Side-chain changes in a minibinder for a PBP-family protein

The target is a bacterial phospholipid-binding protein of the PBP family.

Target sequence: MSMTIRSEAFDDGRAIPRRYSDDGEDVSPPLAWSDLPEGTRELALIVDDPDAPTPEPWVHWVLCKVPADVQALAEGLPGSPKLNTPSGARQGKNSWGGDGYRGPAPPRGHGTHHYHFQLYALDAPLQTSAGLDKGSLLRAMQGHILARAELVGTYQR

Starting binder sequence: DERDIFEWQLRPMREILENLRRRRRSGSSSSSEDGRSQRRRLLILLEYYAKYGEDYFKKYPNDEDAREFRRIFDELMEELNRQ

A model of the two together, with the target as the first chain:
Amino acid sequence: MSMTIRSEAFDDGRAIPRRYSDDGEDVSPPLAWSDLPEGTRELALIVDDPDAPTPEPWVHWVLCKVPADVQALAEGLPGSPKLNTPSGARQGKNSWGGDGYRGPAPPRGHGTHHYHFQLYALDAPLQTSAGLDKGSLLRAMQGHILARAELVGTYQR
Amino acid sequence: DERDIFEWQLRPMREILENLRRRRRSGSSSSSEDGRSQRRRLLILLEYYAKYGEDYFKKYPNDEDAREFRRIFDELMEELNRQ
Repeated sequence: MSMTIRSEAFDDGRAIPRRYSDDGEDVSPPLAWSDLPEGTRELALIVDDPDAPTPEPWVHWVLCKVPADVQALAEGLPGSPKLNTPSGARQGKNSWGGDGYRGPAPPRGHGTHHYHFQLYALDAPLQTSAGLDKGSLLRAMQGHILARAELVGTYQR
Repeated sequence: DERDIFEWQLRPMREILENLRRRRRSGSSSSSEDGRSQRRRLLILLEYYAKYGEDYFKKYPNDEDAREFRRIFDELMEELNRQ
């Protein structure tokens, strides 16, 4: 009922440390969540920036098939389409066309951008296709979402 | 600033191009509905970038970033047609 997602690296609504941005090491931040709905089989995560000067939000991370018994992600997940840890997890294309996480990289002088870490609890295992991205993940999740939770981080250049 | 946003576009365009080429060399091209949707979304993005740069190019016709934008844009369109 009150599923939450958080990071030990930044509070909701607060700045994402430089380490997790294009200005730093550009590694994924650590994440943790709690209070998953009963019946959750898998989790998925989409991170995007609706403040980007683009026709659609700029996608920074697509992750799915995270087992329901996984409670957290360590920082610095590898940029590959298949992950060993969490076992069975998959990463899709970000808006740069790469696999996995890319950190904040807003235009200079464009003000504060808001990066939405959107967690989804799903009632069934997903069938993923080749070319996984935000769009295909949203289509695959249709009708399966038990809950959503959001963590917002900010970044400015 | 219009210049800051235009300049910002160049790096994502280069990386998209590099990633498209890497996929082609590895044989990962897609003809599925998901692949066609991804191509369509990229074309929409490129159209947006072209419109955004139109007035910039008129104001600064000798700008090196504008010329690089044109080269990368043309290469992206060529690569998409090969996918």

All structures and binding changes described here are a computational model's predictions, not experimental observations.

Q: The starting design is the current lead. A variant changes Ile16 to Met and Asn19 to Gln in the binder's first helix. Ile16 rests on target Trp96, while Asn19 hydrogen-bonds to that residue's backbone and lies against target Gly97. Is the variant predicted to bind more strongly or more weakly?

A: Much more weakly. No reliable bound structure emerges, and neither change can be blamed individually. Both are dropped.

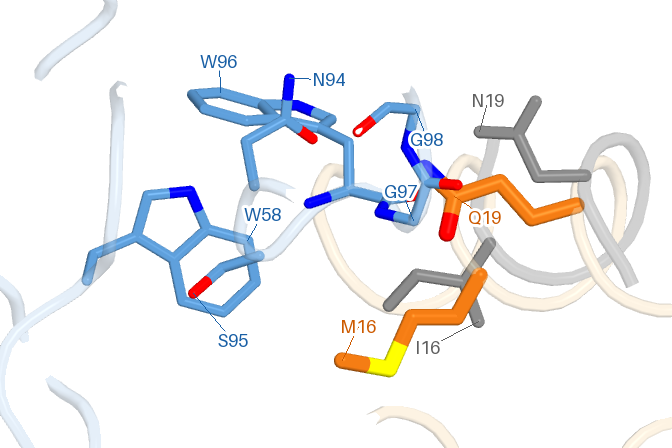
Asn19 to Gln and Ile16 to Met, laid onto the earlier design's pose near target Trp96 and Gly97, with old side chains gray, new ones orange and target residues blue. Here and below, any dashes link polar atoms that lie close in one sampled model; the text counts only contacts that most of the models share.

Q: In the binder's second helix, Ser37, which grazes target Arg139, becomes Phe. Tyr48, which covers target Pro53, Thr54 and Pro55 and hydrogen-bonds to the Pro53 backbone, becomes Ser. What is the predicted effect on binding?

A: Decline, and a steep one. The model cannot place the binder with confidence. Serine is probably too small to cover that loop, though the bulky Phe37 may also contribute. The current lead stands.

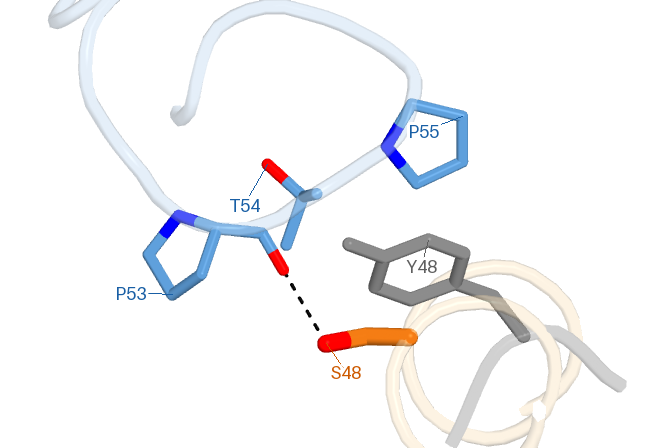
Tyr48 to Ser beside target Pro53, Thr54 and Pro55.

Q: How does changing only binder Ile16, which rests on target Trp96, to Leu fare in the predictions?

A: It fares far worse and is discarded. There is no dependable pose, so contacts cannot explain why such a similar side chain does poorly in this design.

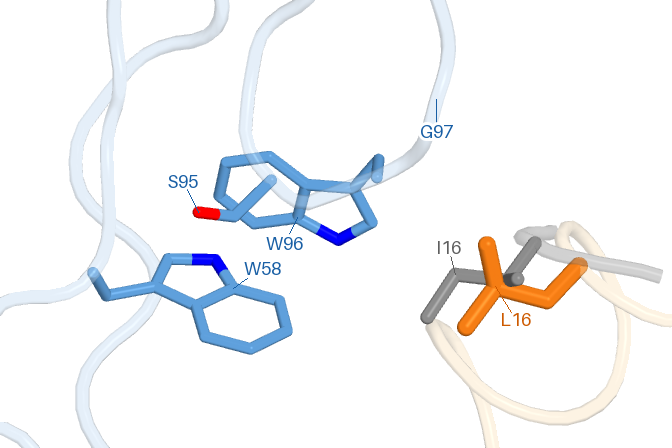
Ile16 to Leu near target Trp58 and Trp96.

Q: Binder Pro12, in the first helix, sits against target Trp58. Does Pro12 to Asn reduce predicted affinity?

A: No, it raises it greatly, and this variant becomes the current lead. Asn12 keeps the Trp58 contact and adds a hydrogen bond to target Trp96, although binder Asp34 and Gln38 each lose one elsewhere. The new bond probably helps, as may removing a proline, which tends to distort a helix.

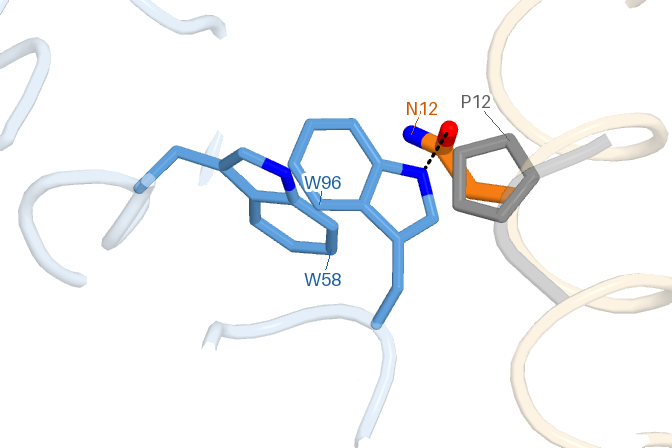
Pro12 to Asn with target Trp58 and Trp96.

Q: Binder Arg11 forms a salt bridge with target Asp22 but lies near the positive Arg102 and Arg157 of the target. Binder Ile16 leans on target Trp96. With Arg11 to Ala and Ile16 to Thr, is the modelled binding stronger or weaker?

A: Neither; it is about on par, and the current lead stays. Ala11 has no lasting contact, while Thr16 hydrogen-bonds to the Trp96 backbone. Losing attraction and repulsion together at position 11 may roughly cancel out, but the pair's effects cannot be separated.

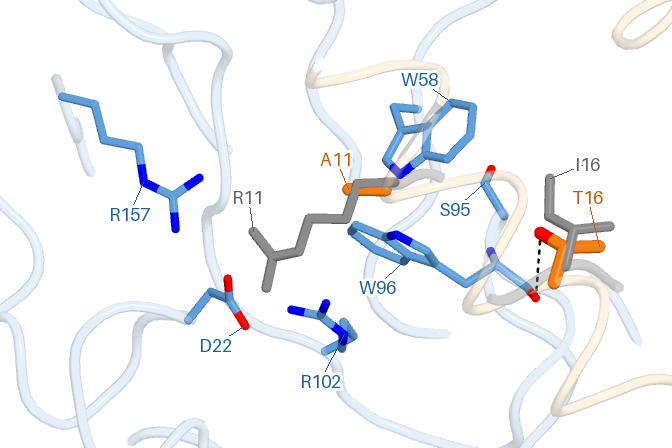
Ile16 to Thr and Arg11 to Ala, with target Trp96, Asp22, Arg102 and Arg157.

Q: Binder Arg23, in the first helix, sits close to the similarly charged target Lys93. What is the computed binding consequence of Arg23 to Leu?

A: Essentially none, so it is not kept. Leu23 removes the repulsion but only brushes Lys93, suggesting that this charge pairing costs little.

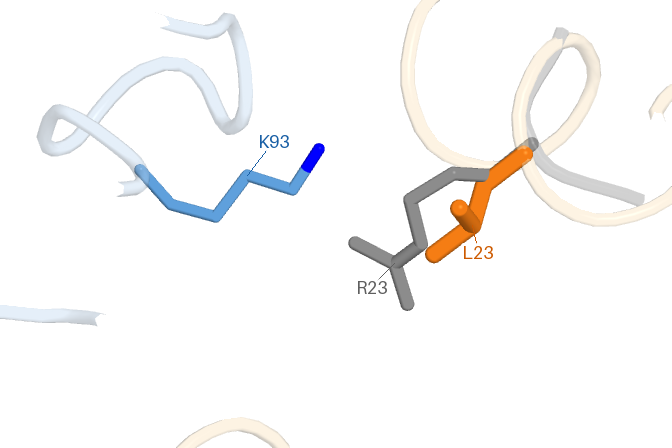
Arg23 to Leu beside target Lys93.

Q: A variant combines binder Ile16 to Leu, at the contact with target Trp96, and Glu33 to Arg, at a second-helix position with no stable target contact. How is it expected to fare against the current lead?

A: It fares better and takes over as the current lead, carrying both changes. Leu16 only skims target Trp96 and Gly97, and Arg33 approaches the like-charged target Arg139, so neither offers an obvious explanation. Binder Trp8 and Asn12 do gain packing on target Trp58 and Trp96, respectively. Leu16 did poorly when Pro12 was present, so its effect seems to depend on the rest of the binder.

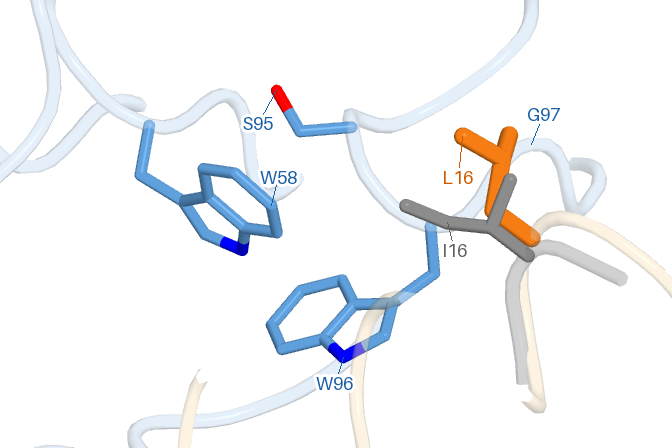
Ile16 to Leu with target Trp96 and Gly97.

Q: Binder Asn12 nestles against target Trp58 and Trp96, hydrogen-bonding to the latter. Does Asn12 to Tyr lower the predicted affinity?

A: Yes, sharply, and Asn12 stays. No convincing complex is found, perhaps because a large ring fits poorly beside the two tryptophans.

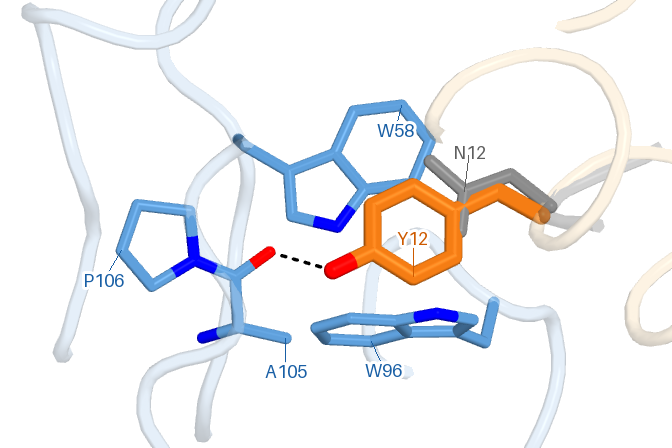
Asn12 to Tyr near target Trp58 and Trp96.

Q: Binder Leu45, in the second helix, contacts target Thr54 and Trp58. Is the Leu45 to Ile variant predicted to be a stronger or weaker binder?

A: Weaker, so it is set aside. Ile45 keeps Trp58 but loses Thr54, and binder Tyr48 loses its hydrogen bond to target Pro53. Isoleucine branches closer to the backbone, which may shift how this helix sits on the loop.

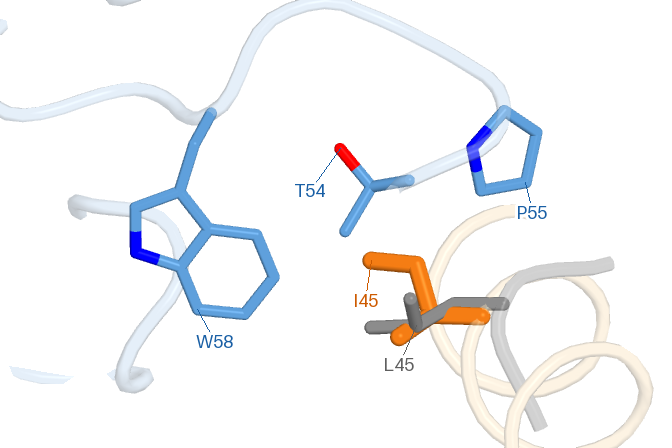
Leu45 to Ile with target Thr54, Pro55 and Trp58.

Q: Binder Tyr48 spans target Pro53 to Pro55 and bonds to the Pro53 backbone. What word describes the modelled effect of Tyr48 to Met on binding?

A: Decline, by a wide margin; Tyr48 remains. Met48 touches only Pro55, and binder Leu45 loses target Thr54. Methionine has neither a flat ring to lay on prolines nor a hydroxyl to donate a hydrogen bond, which probably explains the loss.

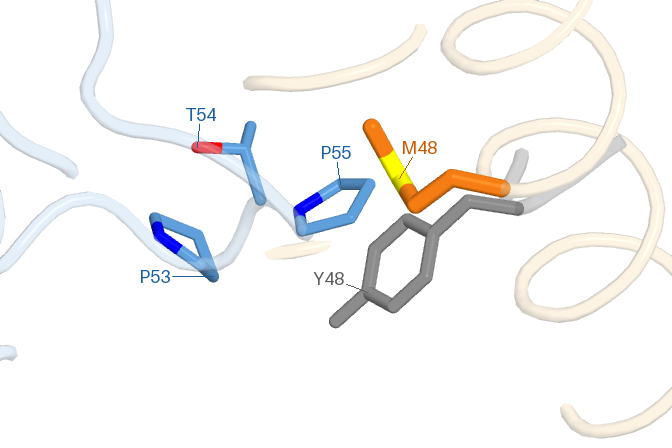
Tyr48 to Met against target Pro53, Thr54 and Pro55.

Q: Binder Asn12, which touches target Trp58 and hydrogen-bonds to target Trp96, is changed to Phe. How does this variant fare in the model?

A: It fares much worse and is dropped. Phe12 touches both tryptophans but lacks the hydrogen bond, and the bond from binder Tyr48 to target Pro53 disappears too. Together with the tyrosine result, this suggests that the site suits a small polar group better than a ring.

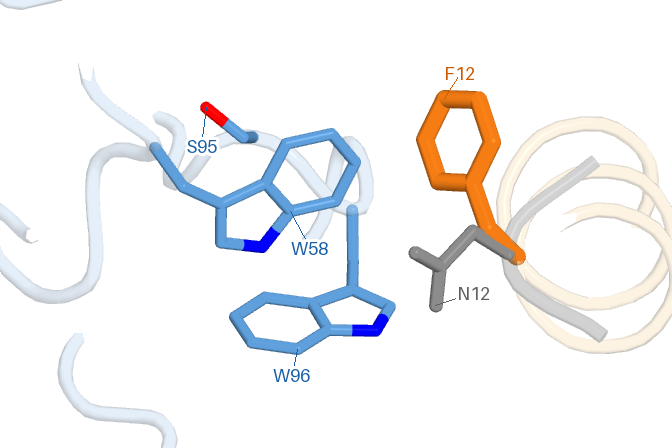
Asn12 to Phe with target Trp58 and Trp96.

Q: Binder Glu15 lies on target Trp96 and forms a salt bridge with target Arg102, while binder Tyr48 holds the target's Pro53 to Pro55 stretch. Does changing both to Gln reduce computed affinity?

A: Yes, it reduces it, and neither change is kept. Gln15 stays on Trp96 and hydrogen-bonds to Arg102. Gln48, like methionine, retains only Pro55, making it the likelier cause, though this variant does not isolate it.

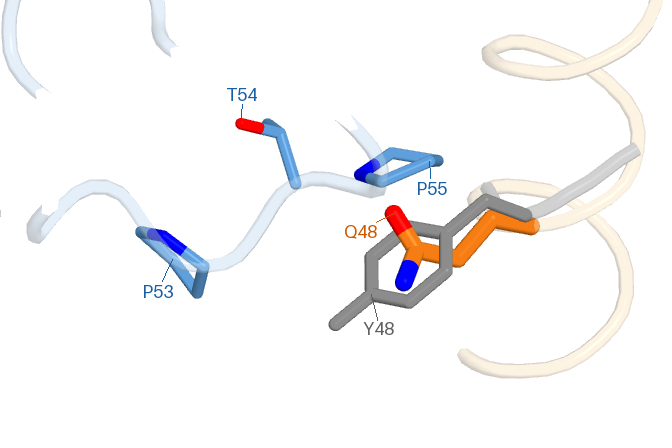
Tyr48 to Gln beside target Pro53, Thr54 and Pro55.

Q: Asp1, in the loop at the binder's N-terminus, has no consistent contact with the target. Is the Asp1 to Ser variant expected to bind more strongly or more weakly?

A: Neither; it about matches the current lead, which stays. Ser1 also makes no regular contact, so the position seems to lie outside the interface.

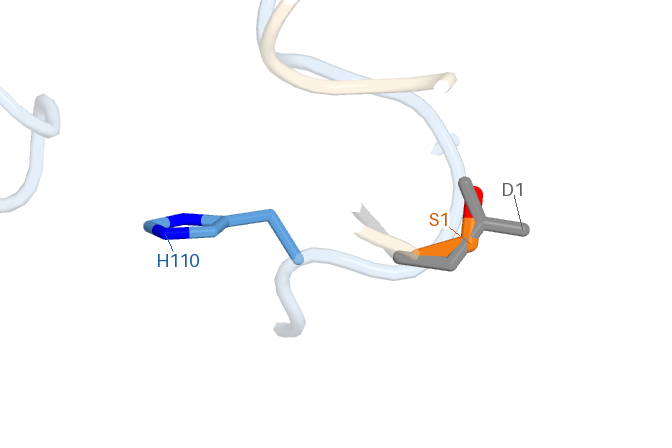
Asp1 to Ser, shown with target His110.

Q: Binder Asn19 hydrogen-bonds to the backbone of target Trp96 and lies against target Gly97. What is the predicted binding consequence of Asn19 to Leu?

A: A large decline, so Asn19 is retained. The model finds no trustworthy pose. Leucine is similar in size but cannot hydrogen-bond through its side chain. The earlier variant containing the longer Gln19 also did badly, so both polarity and length may matter.

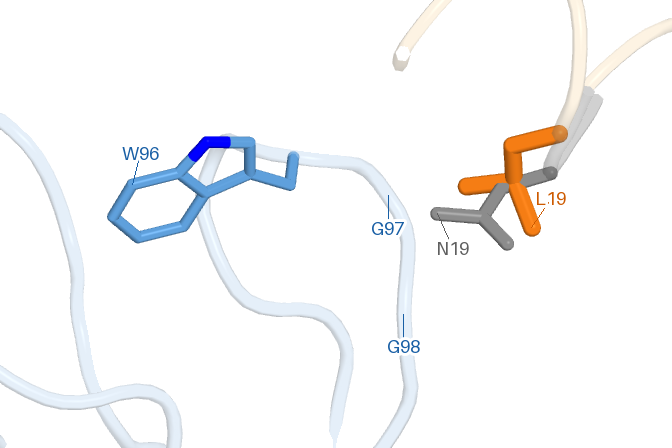
Asn19 to Leu near target Trp96, Gly97 and Gly98.

Q: Binder Gln38, in the second helix, hydrogen-bonds to target Asp133. How does Gln38 to Asn compare with the current lead in the predictions?

A: It fares worse and is not adopted. Asn38 hardly reaches Asp133. It has the same amide group on a side chain one carbon shorter, so lost reach is the likely reason.

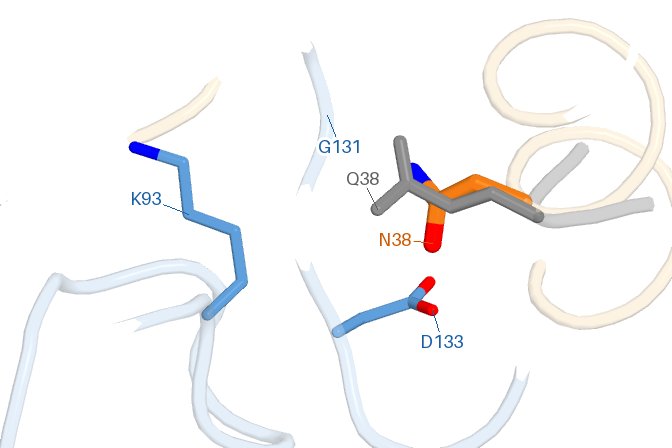
Gln38 to Asn with target Gly131 and Asp133.

Q: Binder Arg11 pairs with target Asp22, near target Arg102 and Arg157, and binder Leu45 touches target Thr54 and Trp58. Do Arg11 to Lys and Leu45 to Ile together lower the modelled affinity?

A: Yes, they lower it, and both are discarded. Lys11 keeps the same charge interactions. Ile45 again loses Thr54, and binder Tyr48 again loses its bond to target Pro53. Since Ile45 alone behaved this way, it probably accounts for the result.

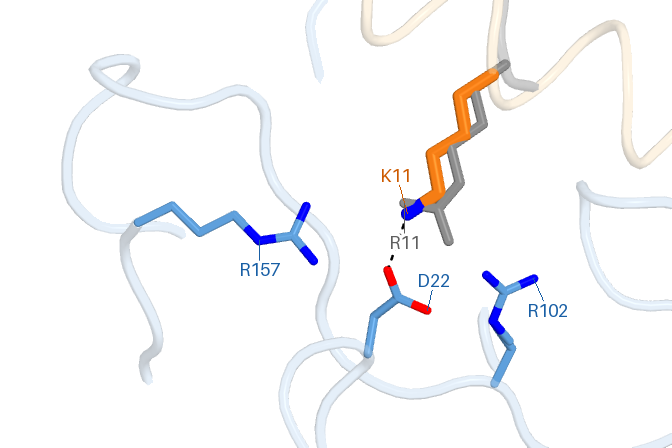
Arg11 to Lys among target Asp22, Arg102 and Arg157.

Q: Binder Tyr49, in the second helix, makes only glancing contact with target Trp58. Is the Tyr49 to Trp variant a stronger or weaker binder by prediction?

A: Stronger, and it becomes the current lead. Trp49 itself has no persistent target contact, so the benefit appears indirect. Binder Gln9 gains a hydrogen bond to the target's Pro53 backbone, and binder Arg33 moves from target Arg139 onto target Ser136, while a few other contacts are lost. The larger ring may adjust how the helices sit.

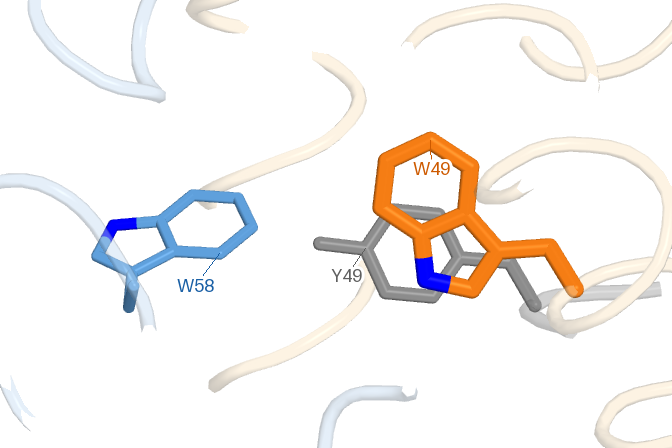
Tyr49 to Trp near target Trp58.

Q: Binder Glu15 rests on target Trp96 and pairs with target Arg102. What is the computed binding consequence of Glu15 to Lys?

A: None to speak of, so Glu15 stays. Lys15 still lies on Trp96 but now puts a positive charge near Arg102, and binder Arg11 loses its salt bridge to target Asp22. Apparently these charge pairs contribute little.

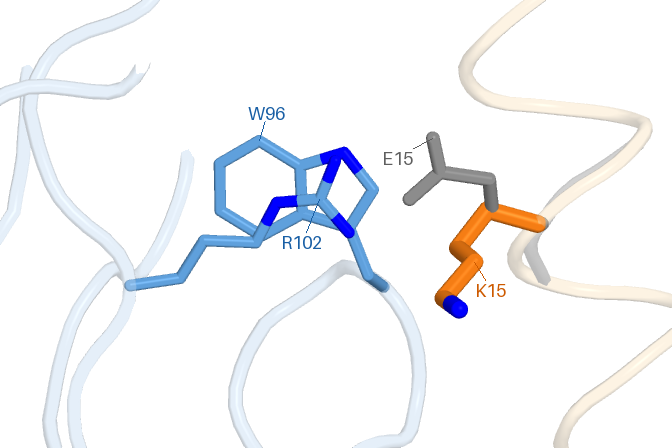
Glu15 to Lys with target Trp96 and Arg102.

Q: Binder Asp4, in the first helix, touches target Arg108, and in the current lead Gln38 hydrogen-bonds to the backbone of target Gly131. How does a variant with Asp4 to Gln and Gln38 to Glu fare in the model?

A: It fares about equally and is not carried forward. Gln4 keeps the Arg108 contact. Glu38 touches target Lys93 and makes a backbone hydrogen bond with target Asp133, while binder Asp34 loses two hydrogen bonds. Unlike asparagine, glutamate preserves glutamine's length, which may be why it is tolerated here.

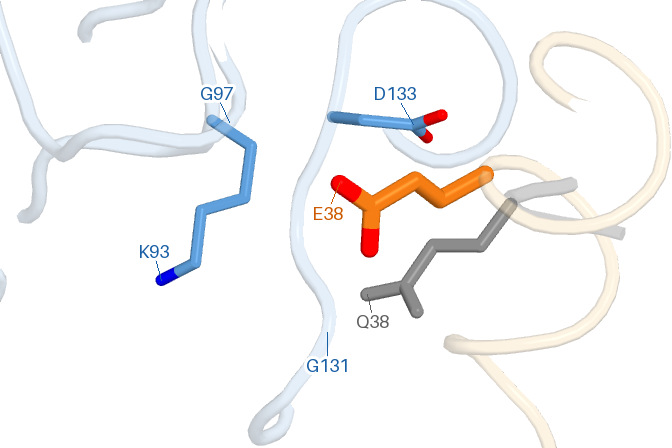
Gln38 to Glu with target Lys93, Gly131 and Asp133.

The best design overall carries Pro12 to Asn, Ile16 to Leu, Glu33 to Arg and Tyr49 to Trp. It has a confidently modelled interface and is predicted to bind far better than the starting design.

Final binder sequence: DERDIFEWQLRNMRELLENLRRRRRSGSSSSSRDGRSQRRRLLILLEYWAKYGEDYFKKYPNDEDAREFRRIFDELMEELNRQ

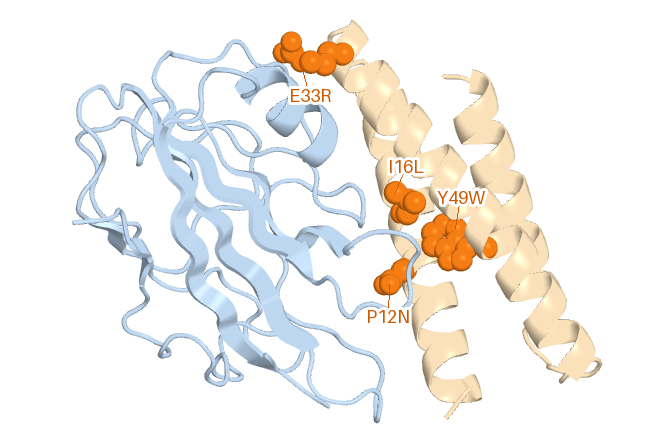
The whole final complex, with the target pale blue, the binder pale orange and side chains that differ from the start as orange spheres.

The predictions favor a binder that holds two patches of this target. At target Trp58, Trp96 and Gly97, they favor small, hydrogen-bonding side chains: Asn at binder positions 12 and 19. Along target Pro53 to Pro55, they favor the ring and hydroxyl of binder Tyr48, supported by Leu45. Binder Trp8 also packs on this loop, though it was never varied. Position 38 seems to need glutamine's length to reach target Gly131 or Asp133. Trp49 appears to help indirectly, while Leu16 and Arg33 are supported only as a pair, with Asn12 present.

The predictions disfavor proline or aromatic rings at binder position 12, leucine at 19, asparagine at 38, isoleucine at 45 and any tested replacement of Tyr48. Charge at binder positions 11, 15 and 23 appears to matter much less than close fit and well-placed hydrogen bonds.